Student: This site on archease from Methanococcales sets exposed hydrophobic side chains among charged ones. How does a binder cover the greasy parts while satisfying their polar neighbours?

The target is: MFEYFETMADMGIIARGDTLEEAFKESAKALSNLMVNLNTVEKKIKRKIEVNSEDLYSLLYDFLTELLIIMDSEQLVFSDFDIKIYKKEGNNNDNEHGKEHDKYNSENEKYILKCVAYGEKLNKEKHETKEEVKAITYHKMEIKKENNEYVIKYIVDL

The starting 74-residue minibinder is: MEEQIRRLRELREEYERKQGKSELFEKLSNHHLKRAIKLVKEFGLDPNSEEFKRLVKIISNLFEALRKPAERAQ

Computed backbone of the complex, before any changes:
Amino acid sequence: MFEYFETMADMGIIARGDTLEEAFKESAKALSNLMVNLNTVEKKIKRKIEVNSEDLYSLLYDFLTELLIIMDSEQLVFSDFDIKIYKKEGNNNDNEHGKEHDKYNSENEKYILKCVAYGEKLNKEKHETKEEVKAITYHKMEIKKENNEYVIKYIVDL
Amino acid sequence: MEEQIRRLRELREEYERKQGKSELFEKLSNHHLKRAIKLVKEFGLDPNSEEFKRLVKIISNLFEALRKPAERAQ
Repeated sequence: MFEYFETMADMGIIARGDTLEEAFKESAKALSNLMVNLNTVEKKIKRKIEVNSEDLYSLLYDFLTELLIIMDSEQLVFSDFDIKIYKKEGNNNDNEHGKEHDKYNSENEKYILKCVAYGEKLNKEKHETKEEVKAITYHKMEIKKENNEYVIKYIVDL
Repeated sequence: MEEQIRRLRELREEYERKQGKSELFEKLSNHHLKRAIKLVKEFGLDPNSEEFKRLVKIISNLFEALRKPAERAQ
């Protein structure tokens, strides 16, 4: 005997910004807005978040996952984010022949993201709850720069 | 504190057995485990607290999501 069951629907996000930090910020706001109506969230508390990774995809994944973990475990909702991204890739003063080859083949950590997330404790009577987000996924994740605009696409598991 | 850490490690091991061996799973699941342990230590989460139960649930979801995307489409 066997049976089939439907899985939860995935949700795709497209976020844009004139800078990489702005695109990451919009990605985080989109995640929060999936969970609650963002307009109902006051900036009463803050949390500091720092993530480090070797590429932008891992940086985005880790950042959004950290936000999800904090919001769910601590019952917090965030509506705004102050983000700074430090990029070490392409430092022109490190371009010796050997270093270029090492850098090209390296798994070195290249990005640091520092964030201050602003929001408040979840209040079911104040906040309109929407979707339960189960996880961030790498599925079809894209981070591109097109015509001086950064475009991020990612999918969450509901 | 040791109980919460043990339970989180056991959870990861459970999903690793289900997943099979994978360098990607090992790397990402260990990253999630370290993050969860940091939260347990920083906030002193009691093993019976609602916060810890919610942490376990979200970590479980994250481990589950590490399956290949093609498998989820089926």

Tutor: We can compare candidates, each made by substitution in the parent, the best binder so far. All structures and outcomes are predictions, with no measured affinities behind them.

Student: Binder Leu62 rests on target Thr65, Ile69 and Ala135, while Lys27 grazes target Glu54 and Ala65 grazes Ala135. Do Lys27His, Leu62Met and Ala65Val make it bind better?

Tutor: No, predicted binding is worse. The candidate has no reliable placement, and no single substitution can be blamed.

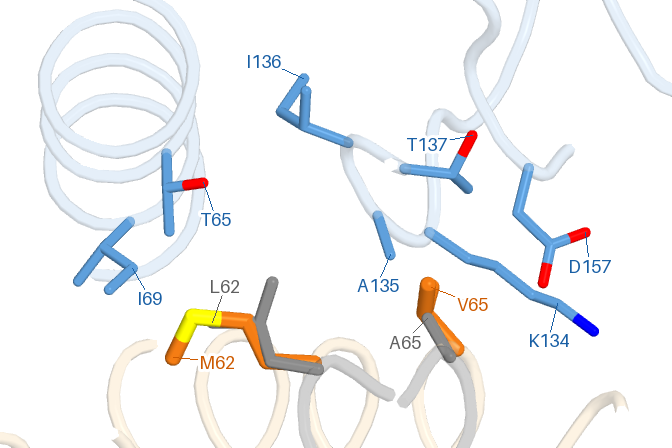
Leu62Met and Ala65Val overlaid on the parent's pose near target Thr65, Ile69 and Ala135, with old side chains gray, new ones orange and target residues blue. These views use one predicted model apiece and draw its polar contacts as dashes; only those that persist from model to model count as bonds in the text.

Student: Binder Glu51 brushes target Ser73. What is expected of Glu51Leu?

Tutor: Likely impaired binding, with an uncertain pose. This peripheral spot on helix 3 may prefer a polar residue.

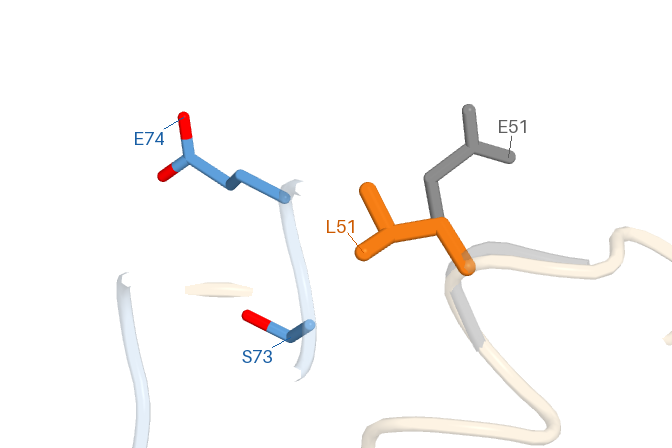
Glu51Leu on the parent's pose, near target Ser73 and Glu74.

Student: Binder His31 hydrogen-bonds to target Asp62, Leu55 skims Ile69 and Ser73, and Ile58 lies against Leu68 and Ile69. Do His31Lys, Leu55Gln and Ile58Arg raise, lower or preserve binding?

Tutor: They lower it, as modelled. No dependable pose emerges to separate their effects.

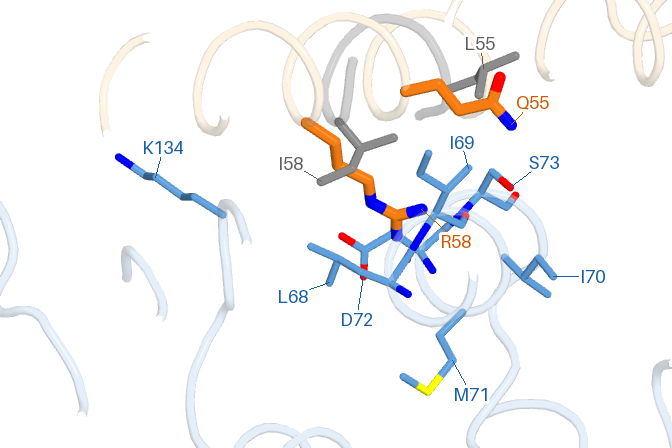
Ile58Arg and Leu55Gln on the parent's pose, near target Leu68, Ile69 and Ser73.

Student: Binder Arg35, on helix 2, forms salt bridges with target Asp62 and Glu66 and touches Ile69. Is Arg35Met an improvement or a regression?

Tutor: A predicted regression, without a convincing pose. Those two acids probably need a positive partner.

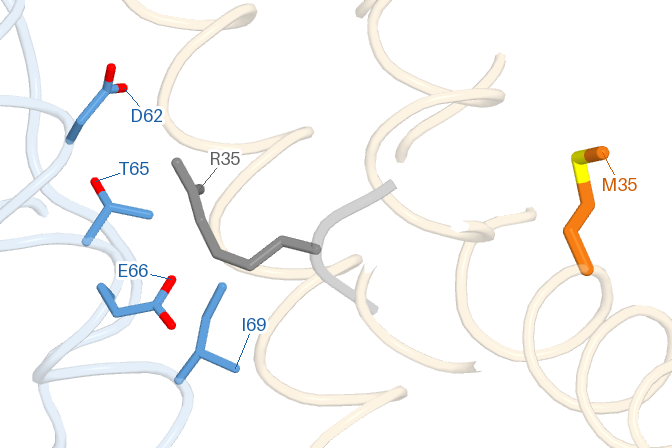
Arg35Met on the parent's pose, near target Asp62 and Glu66.

Student: Binder Pro69, in helix 3, just reaches target His139. Briefly, Pro69Glu and binding?

Tutor: A large predicted improvement, making this the parent. Glu69 settles against His139, and binder Arg54 adds packing with target Asp72. Losing proline may help the helix, but these modest contacts hardly explain so large a gain.

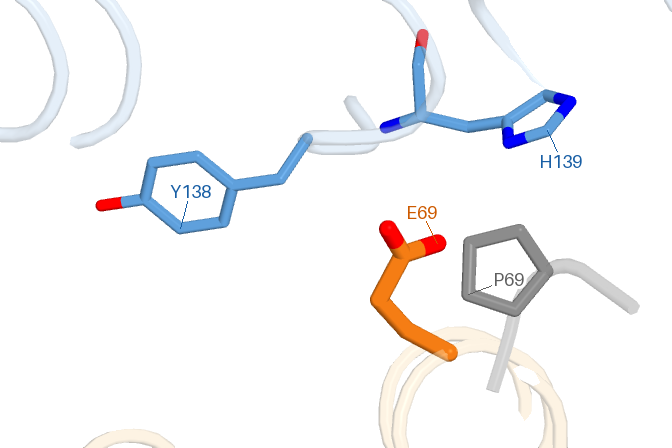
Pro69Glu beside target Tyr138 and His139.

Student: With Glu69 now against target His139, does Glu69Met bind better?

Tutor: No, far worse in the prediction, with no trustworthy placement. Methionine suits helices, so merely avoiding proline seems insufficient.

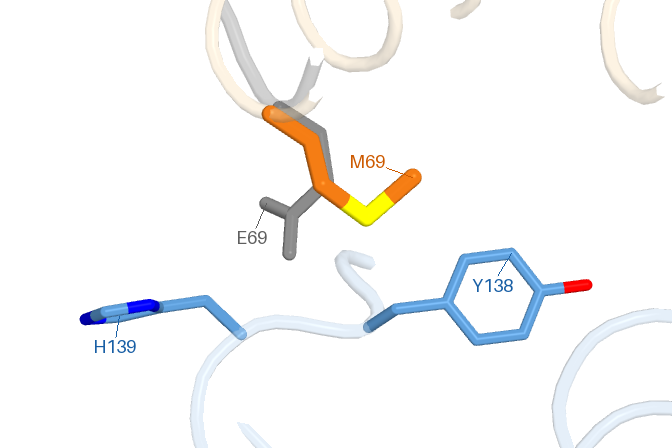
Glu69Met beside target Tyr138 and His139.

Student: Binder Glu42 has no lasting contact, Leu55 skims target Ile69 and Ser73, and Leu62 rests on Thr65, Ile69 and Ala135. What should we expect from Glu42Lys, Leu55Phe and Leu62Gln?

Tutor: Likely much improved binding, and all three carry forward. Lys42 pairs with target Glu66 and hydrogen-bonds to the Lys48 backbone. Phe55 covers target Ile69, while Gln62 hydrogen-bonds to Tyr61 and still touches Thr65 and Ala135. Binder Leu39, Phe43 and Ile59 gain packing, though His32 leaves target Tyr61. Better charge matching and hydrophobic coverage may both contribute, but the credit cannot be divided.

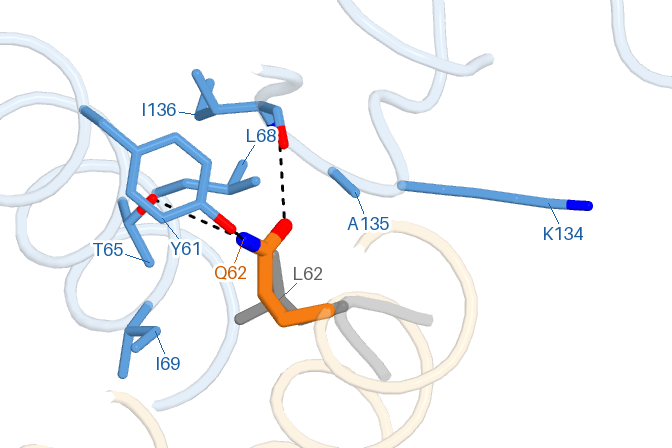
Leu62Gln among target Tyr61, Thr65 and Ala135.

Student: Binder Glu51 brushes target Ser73, Phe55 covers Ile69, and Leu66 meets Tyr138. Do Glu51His, Phe55Ile and Leu66Gln raise, lower or preserve binding?

Tutor: They lower predicted binding sharply. His51 hydrogen-bonds to Ser73, but Ile55 and Gln66 give up the packing on Ile69 and Tyr138, and binder Lys42 loses both partners. Those losses plausibly outweigh the new polar contacts.

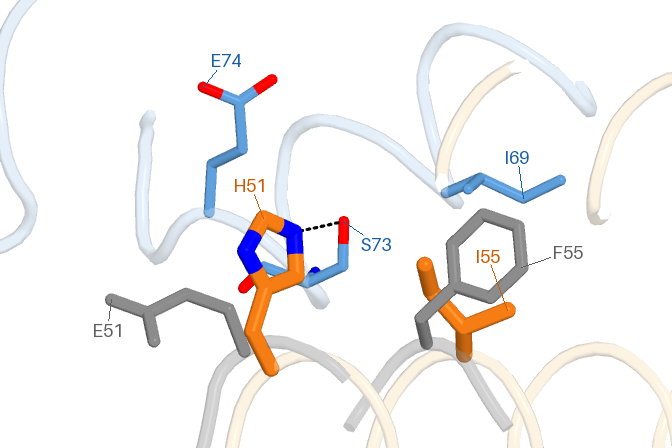
Glu51His and Phe55Ile near target Ile69 and Ser73.

Student: Binder Lys42 holds target Glu66 and the Lys48 backbone. Is Lys42Arg an improvement or a regression?

Tutor: Neither; it is modelled on par, so lysine stays. Arginine drops the backbone bond but keeps the salt bridge, which may matter more. Contacts with target Tyr104 also appear elsewhere.

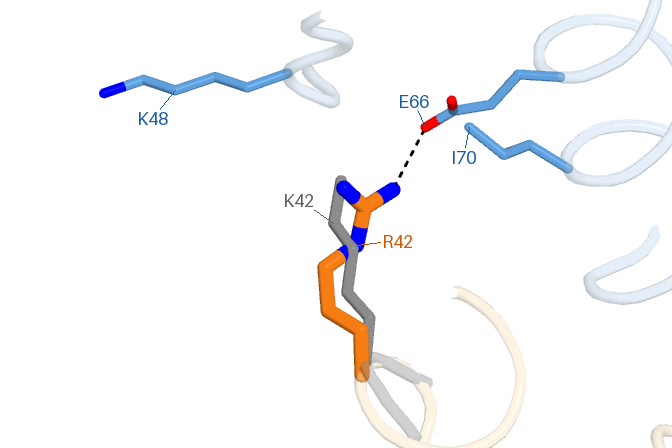
Lys42Arg near target Lys48 and Glu66.

Student: Binder Ala65 lightly touches target Ala135, Ile136 and Asp157. Ala65Lys and binding?

Tutor: Severely impaired, by prediction, with no reliable pose. There is probably too little room for lysine, despite the nearby acid.

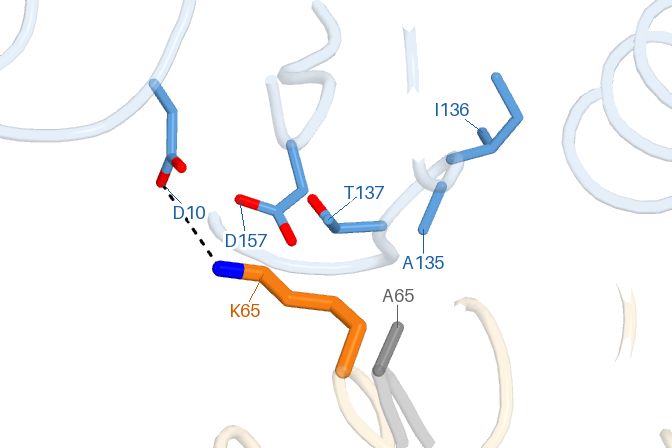
Ala65Lys near target Ala135, Ile136 and Asp157.

Student: Binder Arg35 now pairs with target Glu66, and Val40 has no regular partner. Do Arg35Lys and Val40Leu improve binding?

Tutor: No, computed binding stays about the same, and the parent stands. Lys35 pairs with target Asp62 instead, while Leu40 remains unengaged. Positive charge seems to be what position 35 needs.

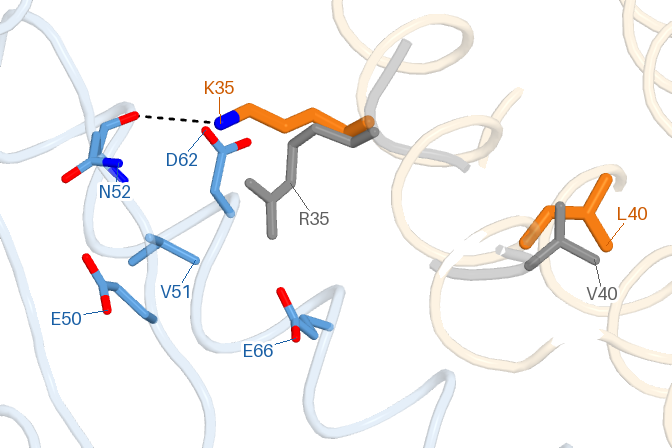
Arg35Lys and Val40Leu with target Asp62 and Glu66.

Student: Binder Ile58 lies against target Leu68, Ile69 and Lys134. What is the forecast for Ile58Lys?

Tutor: Likely comparable, so it is not kept. Lysine still touches Leu68 and Ile69, adding a salt bridge to target Asp72 and a hydrogen bond to the Val133 backbone. These may only repay the cost of taking its charge out of water.

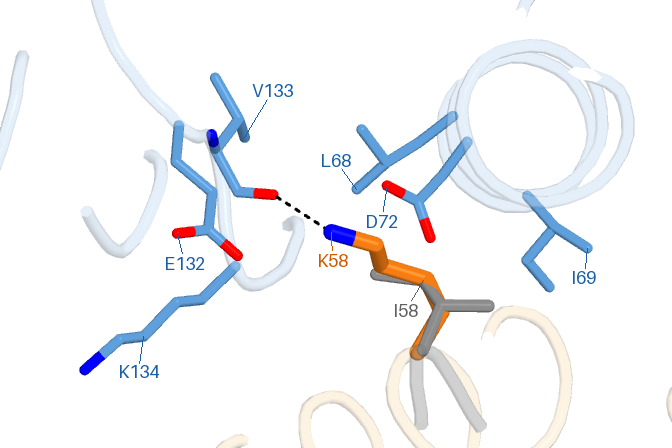
Ile58Lys near target Leu68, Ile69, Asp72 and Val133.

Student: In this parent, Glu69 leans on target Tyr138. Does Glu69Leu raise, lower or preserve binding?

Tutor: It preserves predicted binding, and glutamate stays. Leucine contacts target Tyr138 and His139, so charge appears dispensable here. Why methionine fares so poorly in the earlier parent remains unexplained.

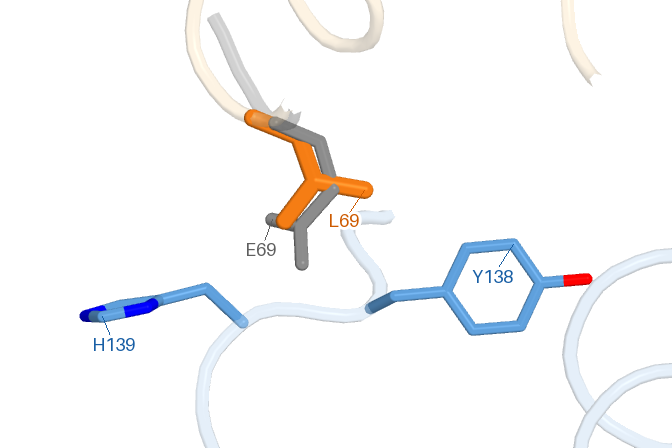
Glu69Leu beside target Tyr138 and His139.

Student: Binder Glu51 still brushes target Ser73. Is Glu51Asp a step forward or back?

Tutor: Neither, in the model, so the parent holds. Aspartate grazes target Ser73 and Glu74, and presumably either acid suits this edge.

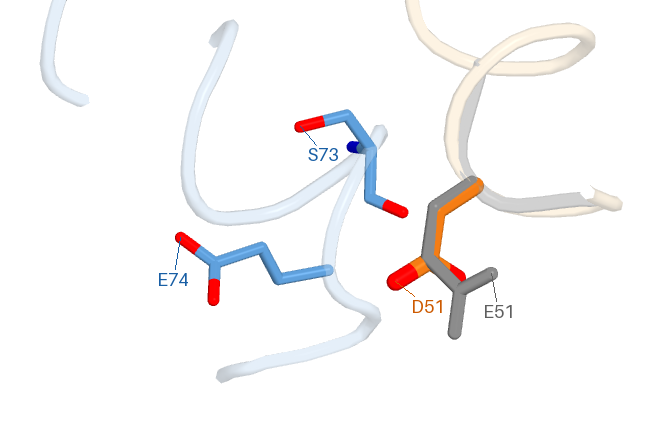
Glu51Asp near target Ser73 and Glu74.

Student: Back to binder Ile58, against target Leu68, Ile69 and Lys134. Ile58Met and binding?

Tutor: No appreciable predicted effect, and no new parent. Methionine touches target Leu68 and Asp72; binder Arg35 regains Asp62, while Ile59 loses Ile69. Position 58 looks tolerant.

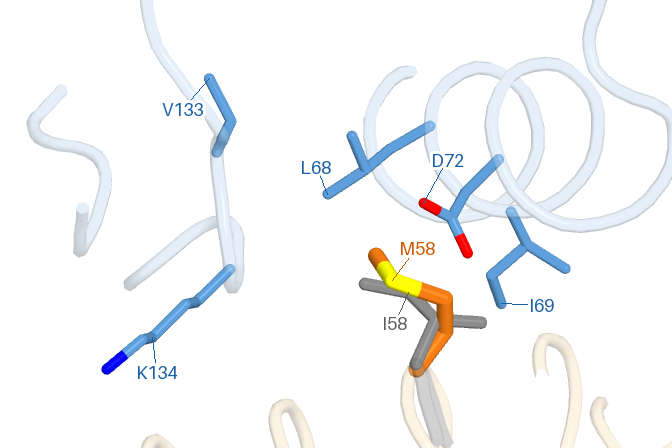
Ile58Met near target Leu68, Ile69 and Asp72.

Student: Binder Lys68 rests against target Met8. Does Lys68Phe bind better?

Tutor: No, expected binding is about the same, and lysine remains. The ring finds no stable partner, suggesting the Met8 contact contributes little.

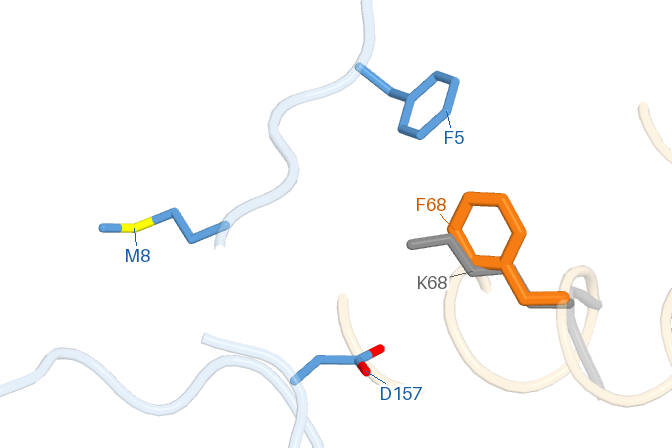
Lys68Phe near target Phe5, Met8 and Asp157.

Student: Binder His31 touches and hydrogen-bonds to target Asp62, and Ile58 still meets Leu68, Ile69 and Lys134. What is expected of His31Tyr with Ile58Ala?

Tutor: Likely improved binding, so this becomes the parent. Tyr31 keeps both interactions with Asp62, while Ala58 only skims target Ile69 and Asp72. Binder His32 gains contacts with target Tyr61 and Tyr138, and Arg35 with Asp62, though Gln62 loses its packing. The helices may settle differently, but neither substitution is tested alone.

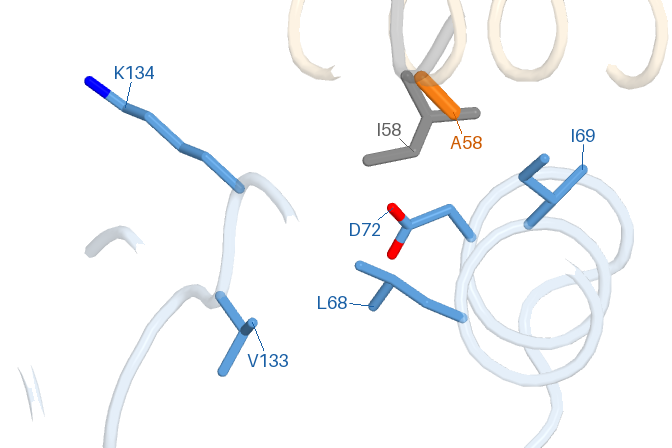
Ile58Ala near target Leu68, Ile69 and Asp72.

Student: Binder Lys42 holds target Glu66 and Lys48, Arg54 hydrogen-bonds to the backbone of Asp72 and Ser73, and Glu69 leans on Tyr138. Do Lys42Tyr, Arg54His and Glu69Thr raise, lower or preserve binding?

Tutor: They lower it greatly, as computed. Tyr42 disengages, His54 touches target Ser73 and Gln75 without the backbone bonds, and Thr69 scarcely reaches Tyr138. Losing several polar anchors together is the likely cause.

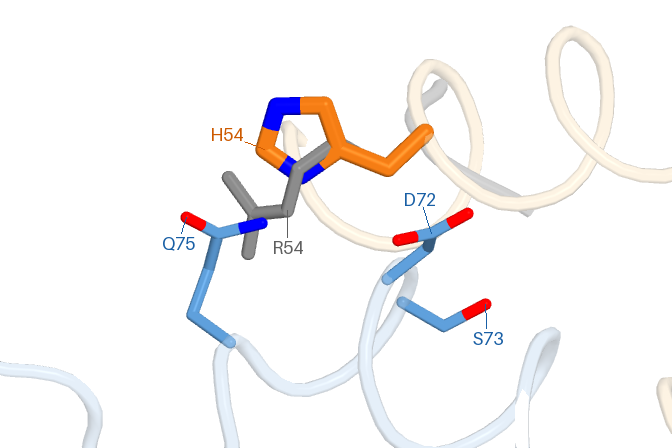
Arg54His near target Asp72, Ser73 and Gln75.

Student: Which candidate ranks highest overall?

Tutor: The one carrying His31Tyr, Glu42Lys, Leu55Phe, Ile58Ala, Leu62Gln and Pro69Glu, predicted to bind far better than the start, with a confidently modelled interface.

Its sequence is: MEEQIRRLRELREEYERKQGKSELFEKLSNYHLKRAIKLVKKFGLDPNSEEFKRFVKAISNQFEALRKEAERAQ

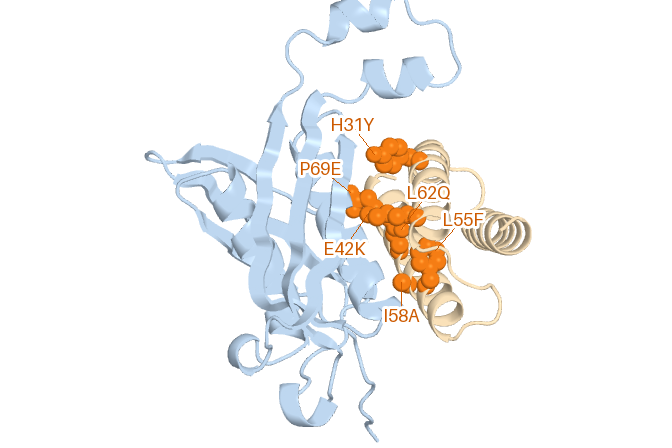
The whole final complex, with the target pale blue, the binder pale orange and side chains that differ from the start as orange spheres.

Student: So what does this target want from a binder?

Tutor: On helix 2, the predictions favor positive side chains at 35 and 42, facing the acidic patch of target Asp62 and Glu66, and a hydrogen-bonding ring at 31. On helix 3, they favor Arg54 reaching the target backbone, Phe55 and Ile59 covering target Ile69, Gln62 bonding to Tyr61, and Leu66 against Tyr138. Much of that rests on grouped substitutions or contacts alone.

Binder position 69 does well with glutamate or leucine, 51 with either acid, and 58 accepts varied side chains. The predictions argue against proline or methionine at 69, leucine at 51, removing the charge at 35, and crowding the small site at 65.